The target is a helix-turn-helix protein from Fibrobacteraceae, and the sequence used here may be a single domain of it. The site is a largely helical surface near its C-terminus, where nonpolar side chains lie among serines and lysines.

Target sequence: MKTLDSFGSYISEKRRERGLSLRRFAELIGKAPSYVCDIEKGKKNPVEKDFLEKIANVLNLLENEKNKLFDLSANARRDVAPTDLTEYIKATPLAAIALRSAKSSKITDEQWRKIIDIIQKVK

The starting design is a 66-residue minibinder: SRMERFLARVRRRASRYMSPDVVDRIIDLFEGIYAGRARDGKPPAEIEADLNAILEFFIYLARAAQ

All structures and binding effects described here are calculated, with no measurement behind them. The binder's second helix lies along the target's stretch from Ser105 to Lys121, while its third reaches from target Thr92 to Lys123. Each trial places substitutions in the binder and is compared with the running best, initially the starting design.

Trial 1, D21V+I33L, is predicted to be very harmful. Both positions are in the binder's second helix, where Asp21 grazes target Lys121 and Ile33 rests against target Ile107 and Gln111. The variant cannot be placed reliably on the target, so it is unclear whether the lost charge or the altered branching matters more.

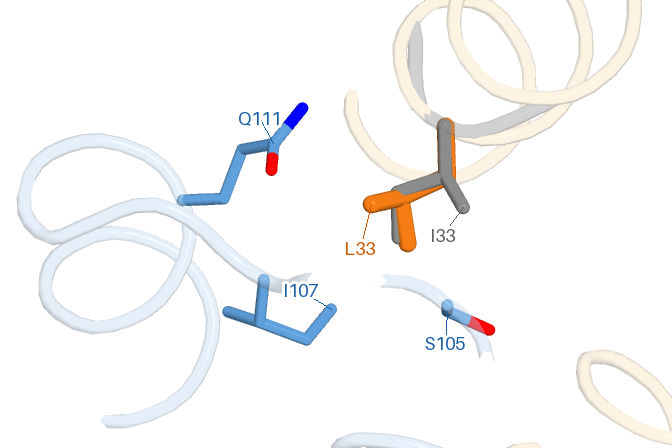
I33L is shown near target Ser105, Ile107 and Gln111, with the old side chain gray, the new one orange and target residues blue. Only one of the repeated predictions is pictured each time, with dashes for its possible hydrogen bonds; the discussion ignores those that don't recur across predictions.

In trial 2, A53G+F57Y comes out ahead in the prediction. In the third helix, Tyr57 keeps phenylalanine's contacts with target Leu94, Ala95 and Ala98, and adds a hydrogen bond to target Tyr88. Gly53, like alanine, only brushes target Ile97, Ala98 and Ser101. The new hydroxyl is the likely benefit, although it is not tested alone. Both substitutions enter the running best.

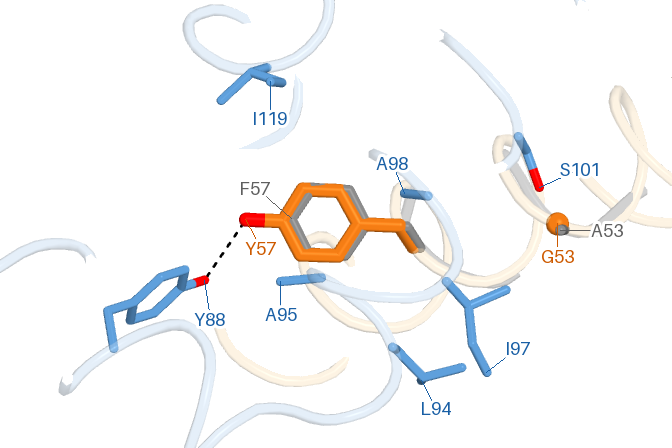
F57Y and A53G are shown with target Tyr88, Leu94, Ala95, Ala98 and Ser101.

Trial 3 tests M18E+E56R and gives a large predicted loss. Binder Met18, in a loop, lies against target Val122, and Glu56 skims target Leu94. No dependable complex emerges. Glutamate would be a poor partner for valine's nonpolar side chain, but the charge reversal at 56 could also contribute.

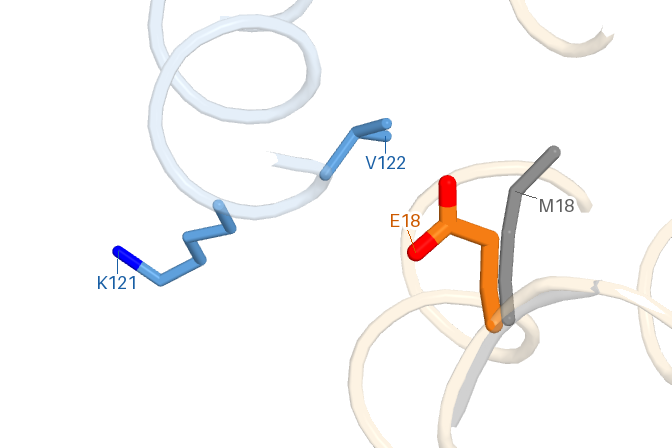
M18E is overlaid on the earlier design's pose, beside target Lys121 and Val122.

With V22E+Y57I+A62L, trial 4 underperforms badly in silico. In the running best, Val22 touches target Lys121, Tyr57 bonds to target Tyr88, and Ala62 just reaches target Val122. The variant's placement is uncertain. Isoleucine offers neither a ring nor a hydroxyl, which is one plausible cause among the three changes.

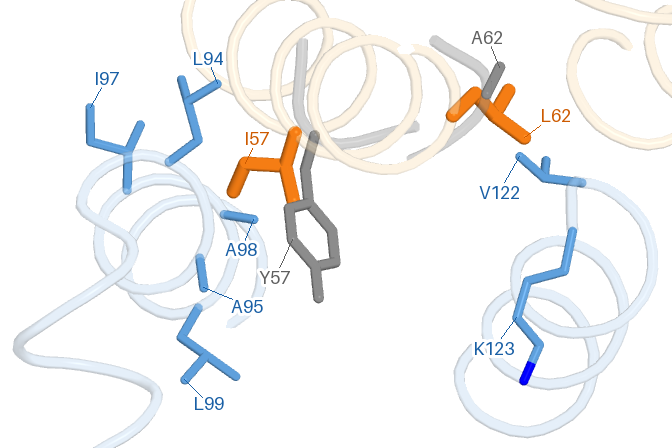
Y57I and A62L are overlaid on the earlier pose, near target Leu94, Ala95, Ala98 and Val122.

Trial 5, L29N+A62G, is far inferior by the score. Binder Leu29, in the second helix, nestles among target Gln111, Lys114, Ile115 and Ile118. The variant has no trustworthy binding position. Short, polar asparagine probably covers those isoleucines poorly, and glycine may loosen the end of the third helix.

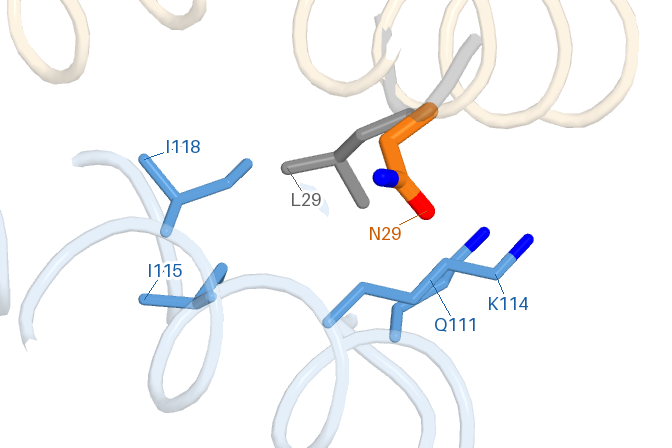
L29N is superimposed on the earlier pose, among target Gln111, Lys114, Ile115 and Ile118.

In trial 6, D50N+Y60H is predicted to be harmless but brings no clear gain, so neither is kept. In the third helix, His60 preserves tyrosine's contacts with target Thr92 and Leu94. Asn50 still touches target Ser101 but lacks aspartate's hydrogen bond to target Ser104, and binder Lys42 also loses its bonds to that serine. These bonds appear dispensable here.

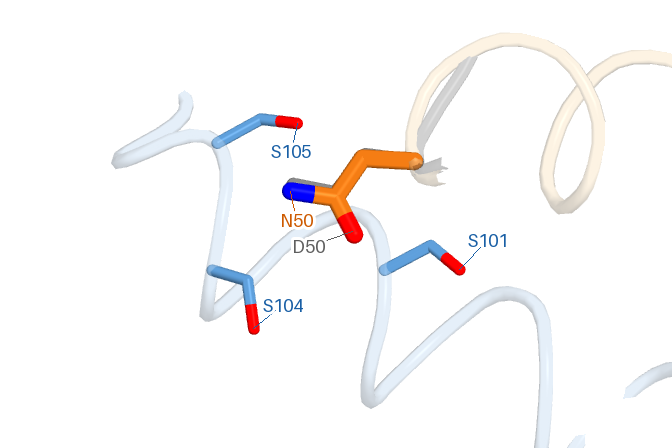
D50N is shown beside target Ser101, Ser104 and Ser105.

Trial 7 introduces L29E+R37Q and falls far behind in the prediction. Glu29 forms a salt bridge with target Lys114 but gives up target Gln111 and Ile115, while binder Asp28 loses its own bridge to that lysine. Gln37 leaves target Lys106, whose positive charge lay close to arginine's, and bonds to the backbone of target Ser105. The loss probably stems from position 29, which sacrifices nonpolar contact merely to replace an existing salt bridge.

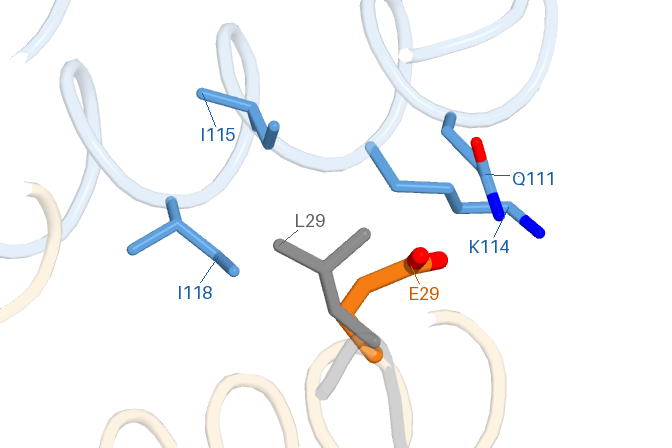
L29E is shown with target Gln111, Lys114, Ile115 and Ile118.

For trial 8, V22Q+F58L, the result is a predicted loss. Gln22 trades valine's packing for a hydrogen bond to the backbone of target Lys121. In the third helix, Phe58 spans target Ile115, Ile118 and Ile119, whereas leucine reaches only Ile118. Binder Arg25, Asp28 and Leu29 also lose contacts, suggesting that the smaller side chain, perhaps together with Gln22, unsettles the surrounding interface.

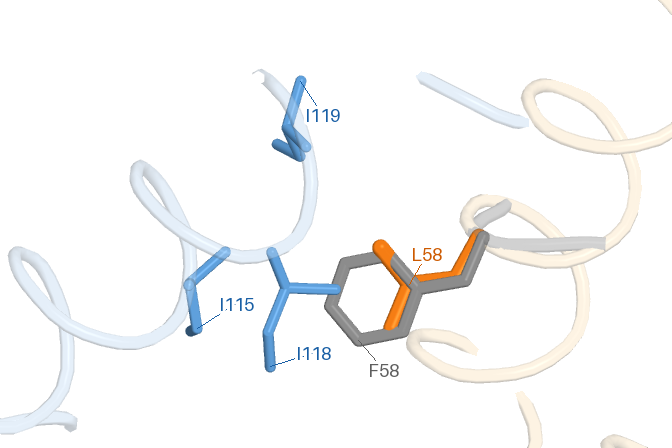
F58L is shown against target Ile115, Ile118 and Ile119.

Trial 9, R25E+D50W+E56R, is predicted to be severely harmful. Binder Arg25 forms a salt bridge with target Asp117, which glutamate would instead repel. Tryptophan brings bulk to where Asp50 meets target Ser101 and Ser104, and Arg56 reverses a charge near target Leu94. Without a credible model of the complex, these possible costs cannot be separated.

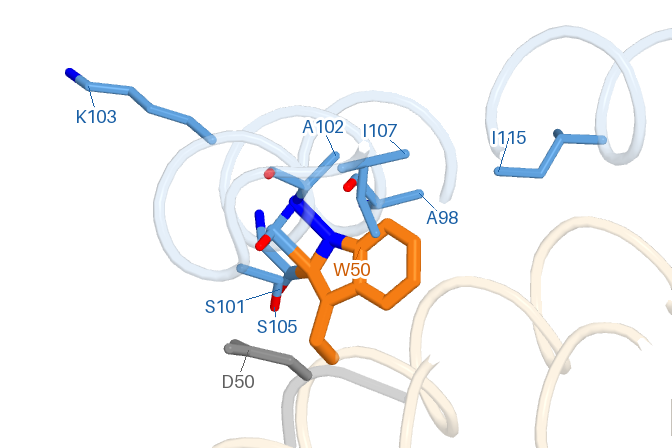
D50W is shown near target Ala98, Ser101, Ala102 and Ser105.

In trial 10, M18L+F58H+A62V underperforms by a wide margin in silico, and its position on the target is unresolved. Binder residues 18 and 62 both border target Val122, and their replacements remain nonpolar. Histidine, however, would put a smaller, polar ring against the target isoleucines that Phe58 covers, making it the most obvious suspect.

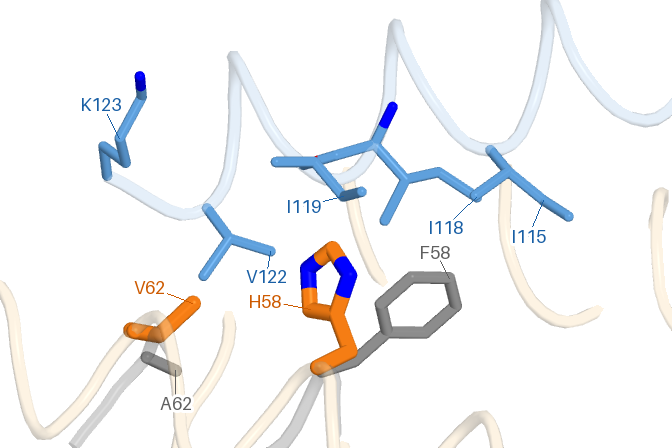
F58H and A62V are overlaid on the earlier pose, near target Ile115, Ile118, Ile119 and Val122.

Trial 11, I26V+R37E+G53L, is inferior by the score. Val26 keeps isoleucine's contact with target Ile118. Glu37 retains target Ser105 but makes no salt bridge with target Lys106, despite its complementary charge. Leu53 presses against target Ile97, where glycine made only glancing contact. Crowding is possible, but the contacts do not clearly explain the loss.

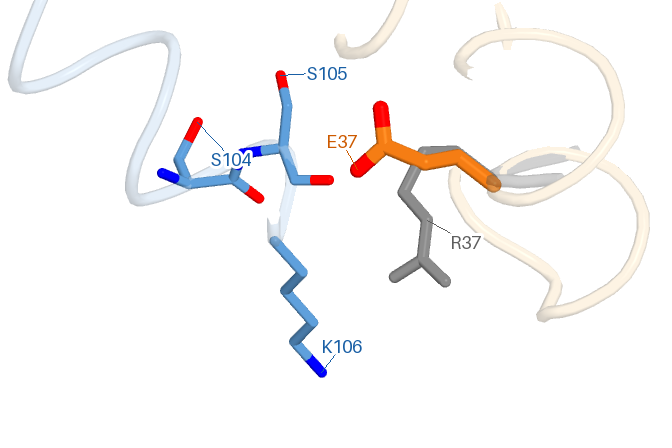
R37E is shown beside target Ser104, Ser105 and Lys106.

Trial 12 combines L29A+G53Y, for a heavy predicted loss. No reliable arrangement of the two proteins is found. Alanine would leave a gap where Leu29 meets target Ile115 and Ile118, and tyrosine may be too large for the space beside target Ile97, Ala98 and Ser101.

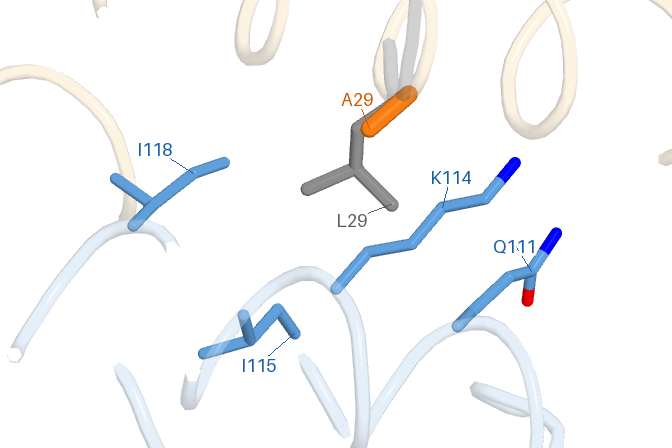
L29A is superimposed on the earlier pose, facing target Gln111, Lys114, Ile115 and Ile118.

In trial 13, R12A+R37N+D50N is predicted to be helpful, and all three join the running best. Position 12, in the first helix, has no lasting target contact before or after. Asn37 bonds to the backbone of target Ser105 and removes a positive charge near target Lys106. Asn50 keeps its contact with target Ser101 and, this time, the hydrogen bond to Ser104, while binder Lys42 retains only its bond to that serine's backbone. Position 37 may supply the gain, though Gln37 made the same contacts without offsetting L29E.

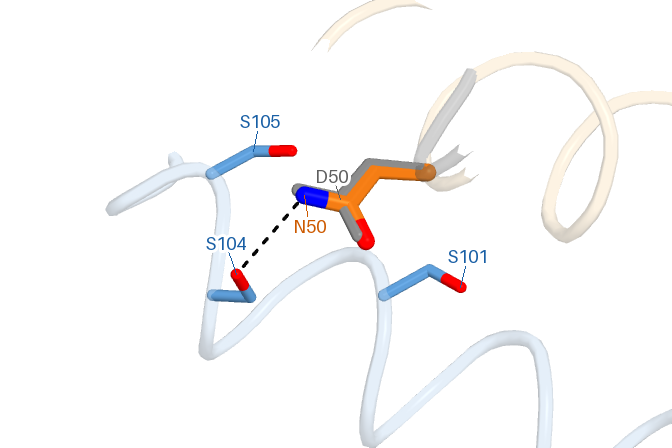
D50N is shown with target Ser101, Ser104 and Ser105.

Trial 14, I26M+L29I, comes out behind in the prediction. Met26 has only a tenuous hold on target Ile118, which isoleucine met firmly. Ile29 keeps target Lys114, Ile115 and Ile118 but loses Gln111. Both replacements are nonpolar, so shape seems to matter here as well as hydrophobicity.

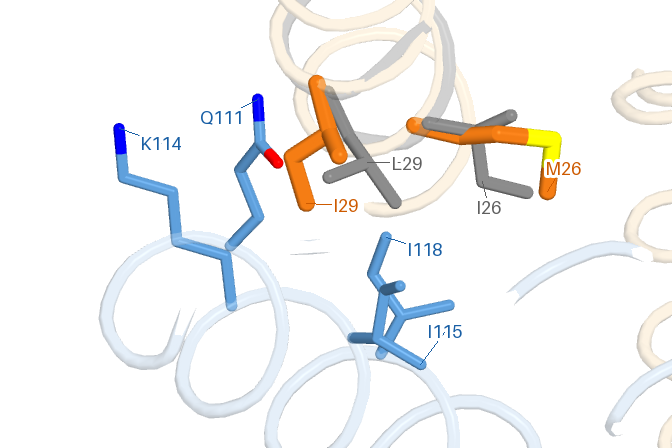
L29I and I26M are shown with target Gln111, Lys114, Ile115 and Ile118.

With R16Q+I26V+K42M, trial 15 is about level by the score, and the running best stands. Position 16, in the first helix, stays clear of the target, and Val26 still meets target Ile118. Met42, in a loop, cannot make lysine's hydrogen bond to the backbone of target Ser104, and binder Asn50 loses its bond to that serine too. As in trial 6, these losses seem to cost little.

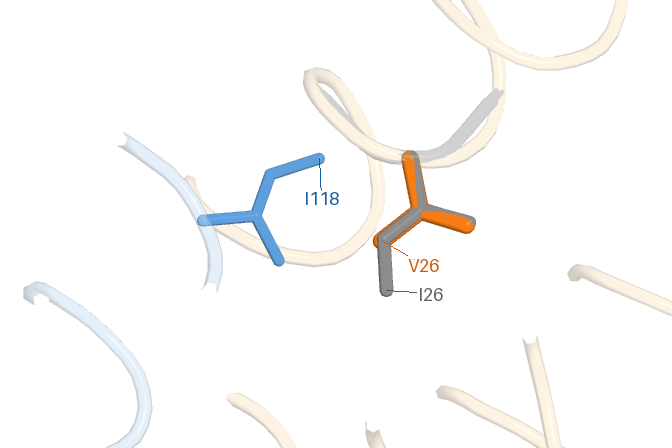
I26V is shown against target Ile118.

Trial 16, V22Y+R25K, underperforms in silico. Tyr22 keeps valine's contact with target Lys121, bonds to its backbone and also reaches target Val122. Lys25 preserves the salt bridge to target Asp117 but leaves Lys121, and binder Leu29 loses target Ile118. The bulky ring may gain its contacts at its neighbors' expense.

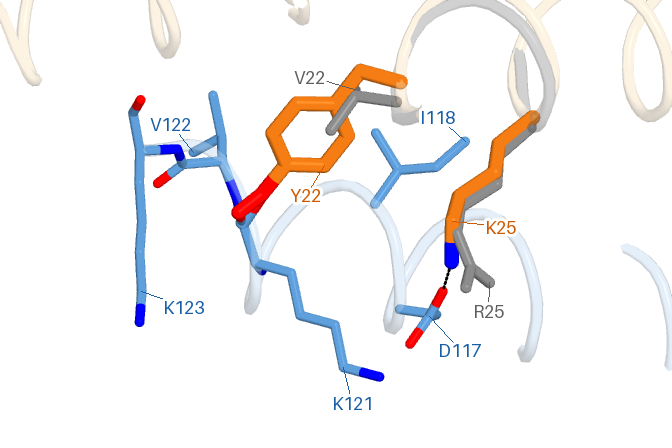
V22Y and R25K are shown with target Asp117, Ile118, Lys121 and Val122.

In trial 17, R25K+E56M is predicted to be neutral and is not carried forward. Lys25 maintains arginine's salt bridge to target Asp117 and its contacts with Ile118 and Lys121. Met56 meets target Leu94 more fully than glutamate, with no net benefit. Lysine thus appears acceptable at 25, which points to Tyr22 as the likelier problem in trial 16.

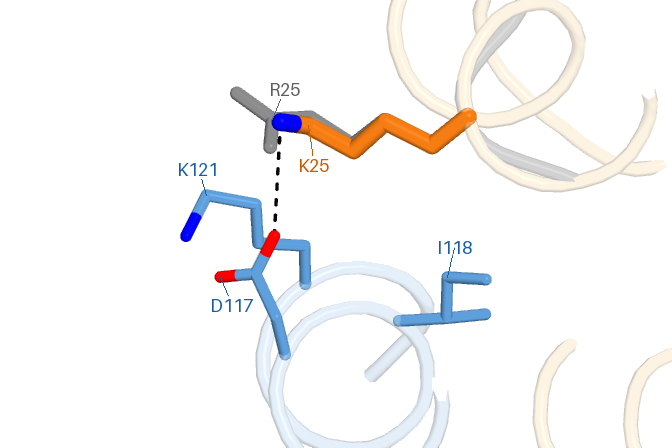
R25K is shown beside target Asp117, Ile118 and Lys121.

The overall best is the design from trial 13, carrying R12A+R37N+D50N+A53G+F57Y. It comes out far ahead of the start in the prediction, and its interface is modelled with confidence.

Its sequence is: SRMERFLARVRARASRYMSPDVVDRIIDLFEGIYAGNARDGKPPAEIEANLNGILEYFIYLARAAQ

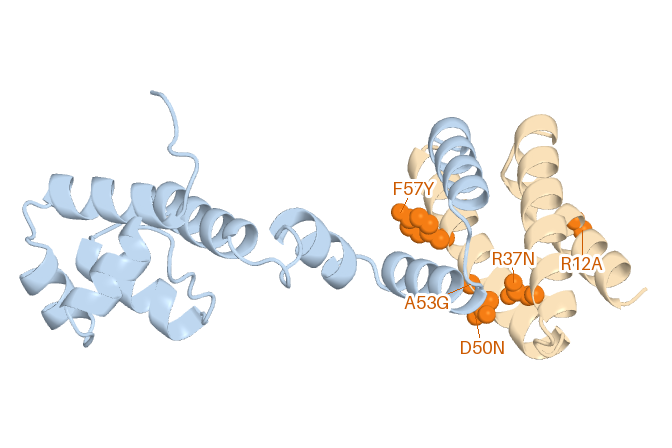
The final complex is shown with the target pale blue, the binder pale orange and the side chains that differ from the start as orange spheres.

For this target, the predictions favor close nonpolar coverage of Ile115, Ile118 and Ile119, provided by binder Leu29 and Phe58 with support from Leu61 and isoleucine or valine at 26. At binder position 57 they favor tyrosine, which covers target Leu94, Ala95 and Ala98 while bonding to Tyr88. Around this core, they favor a positive side chain at 25 for target Asp117, Asp28 for target Lys114, and a neutral amide at 37 beside target Ser105 and Lys106. Hydrogen bonds to target Ser104 appear less important.

Since substitutions are always tested in groups, the cautions are inferences. The predictions argue against polar, smaller or differently branched residues at 29, smaller or polar ones at 58, and bulky ones at 22, 50 or 53. Met18, Ile33 and Ala62 are also best retained, as every variant that replaces them is predicted to bind much less well.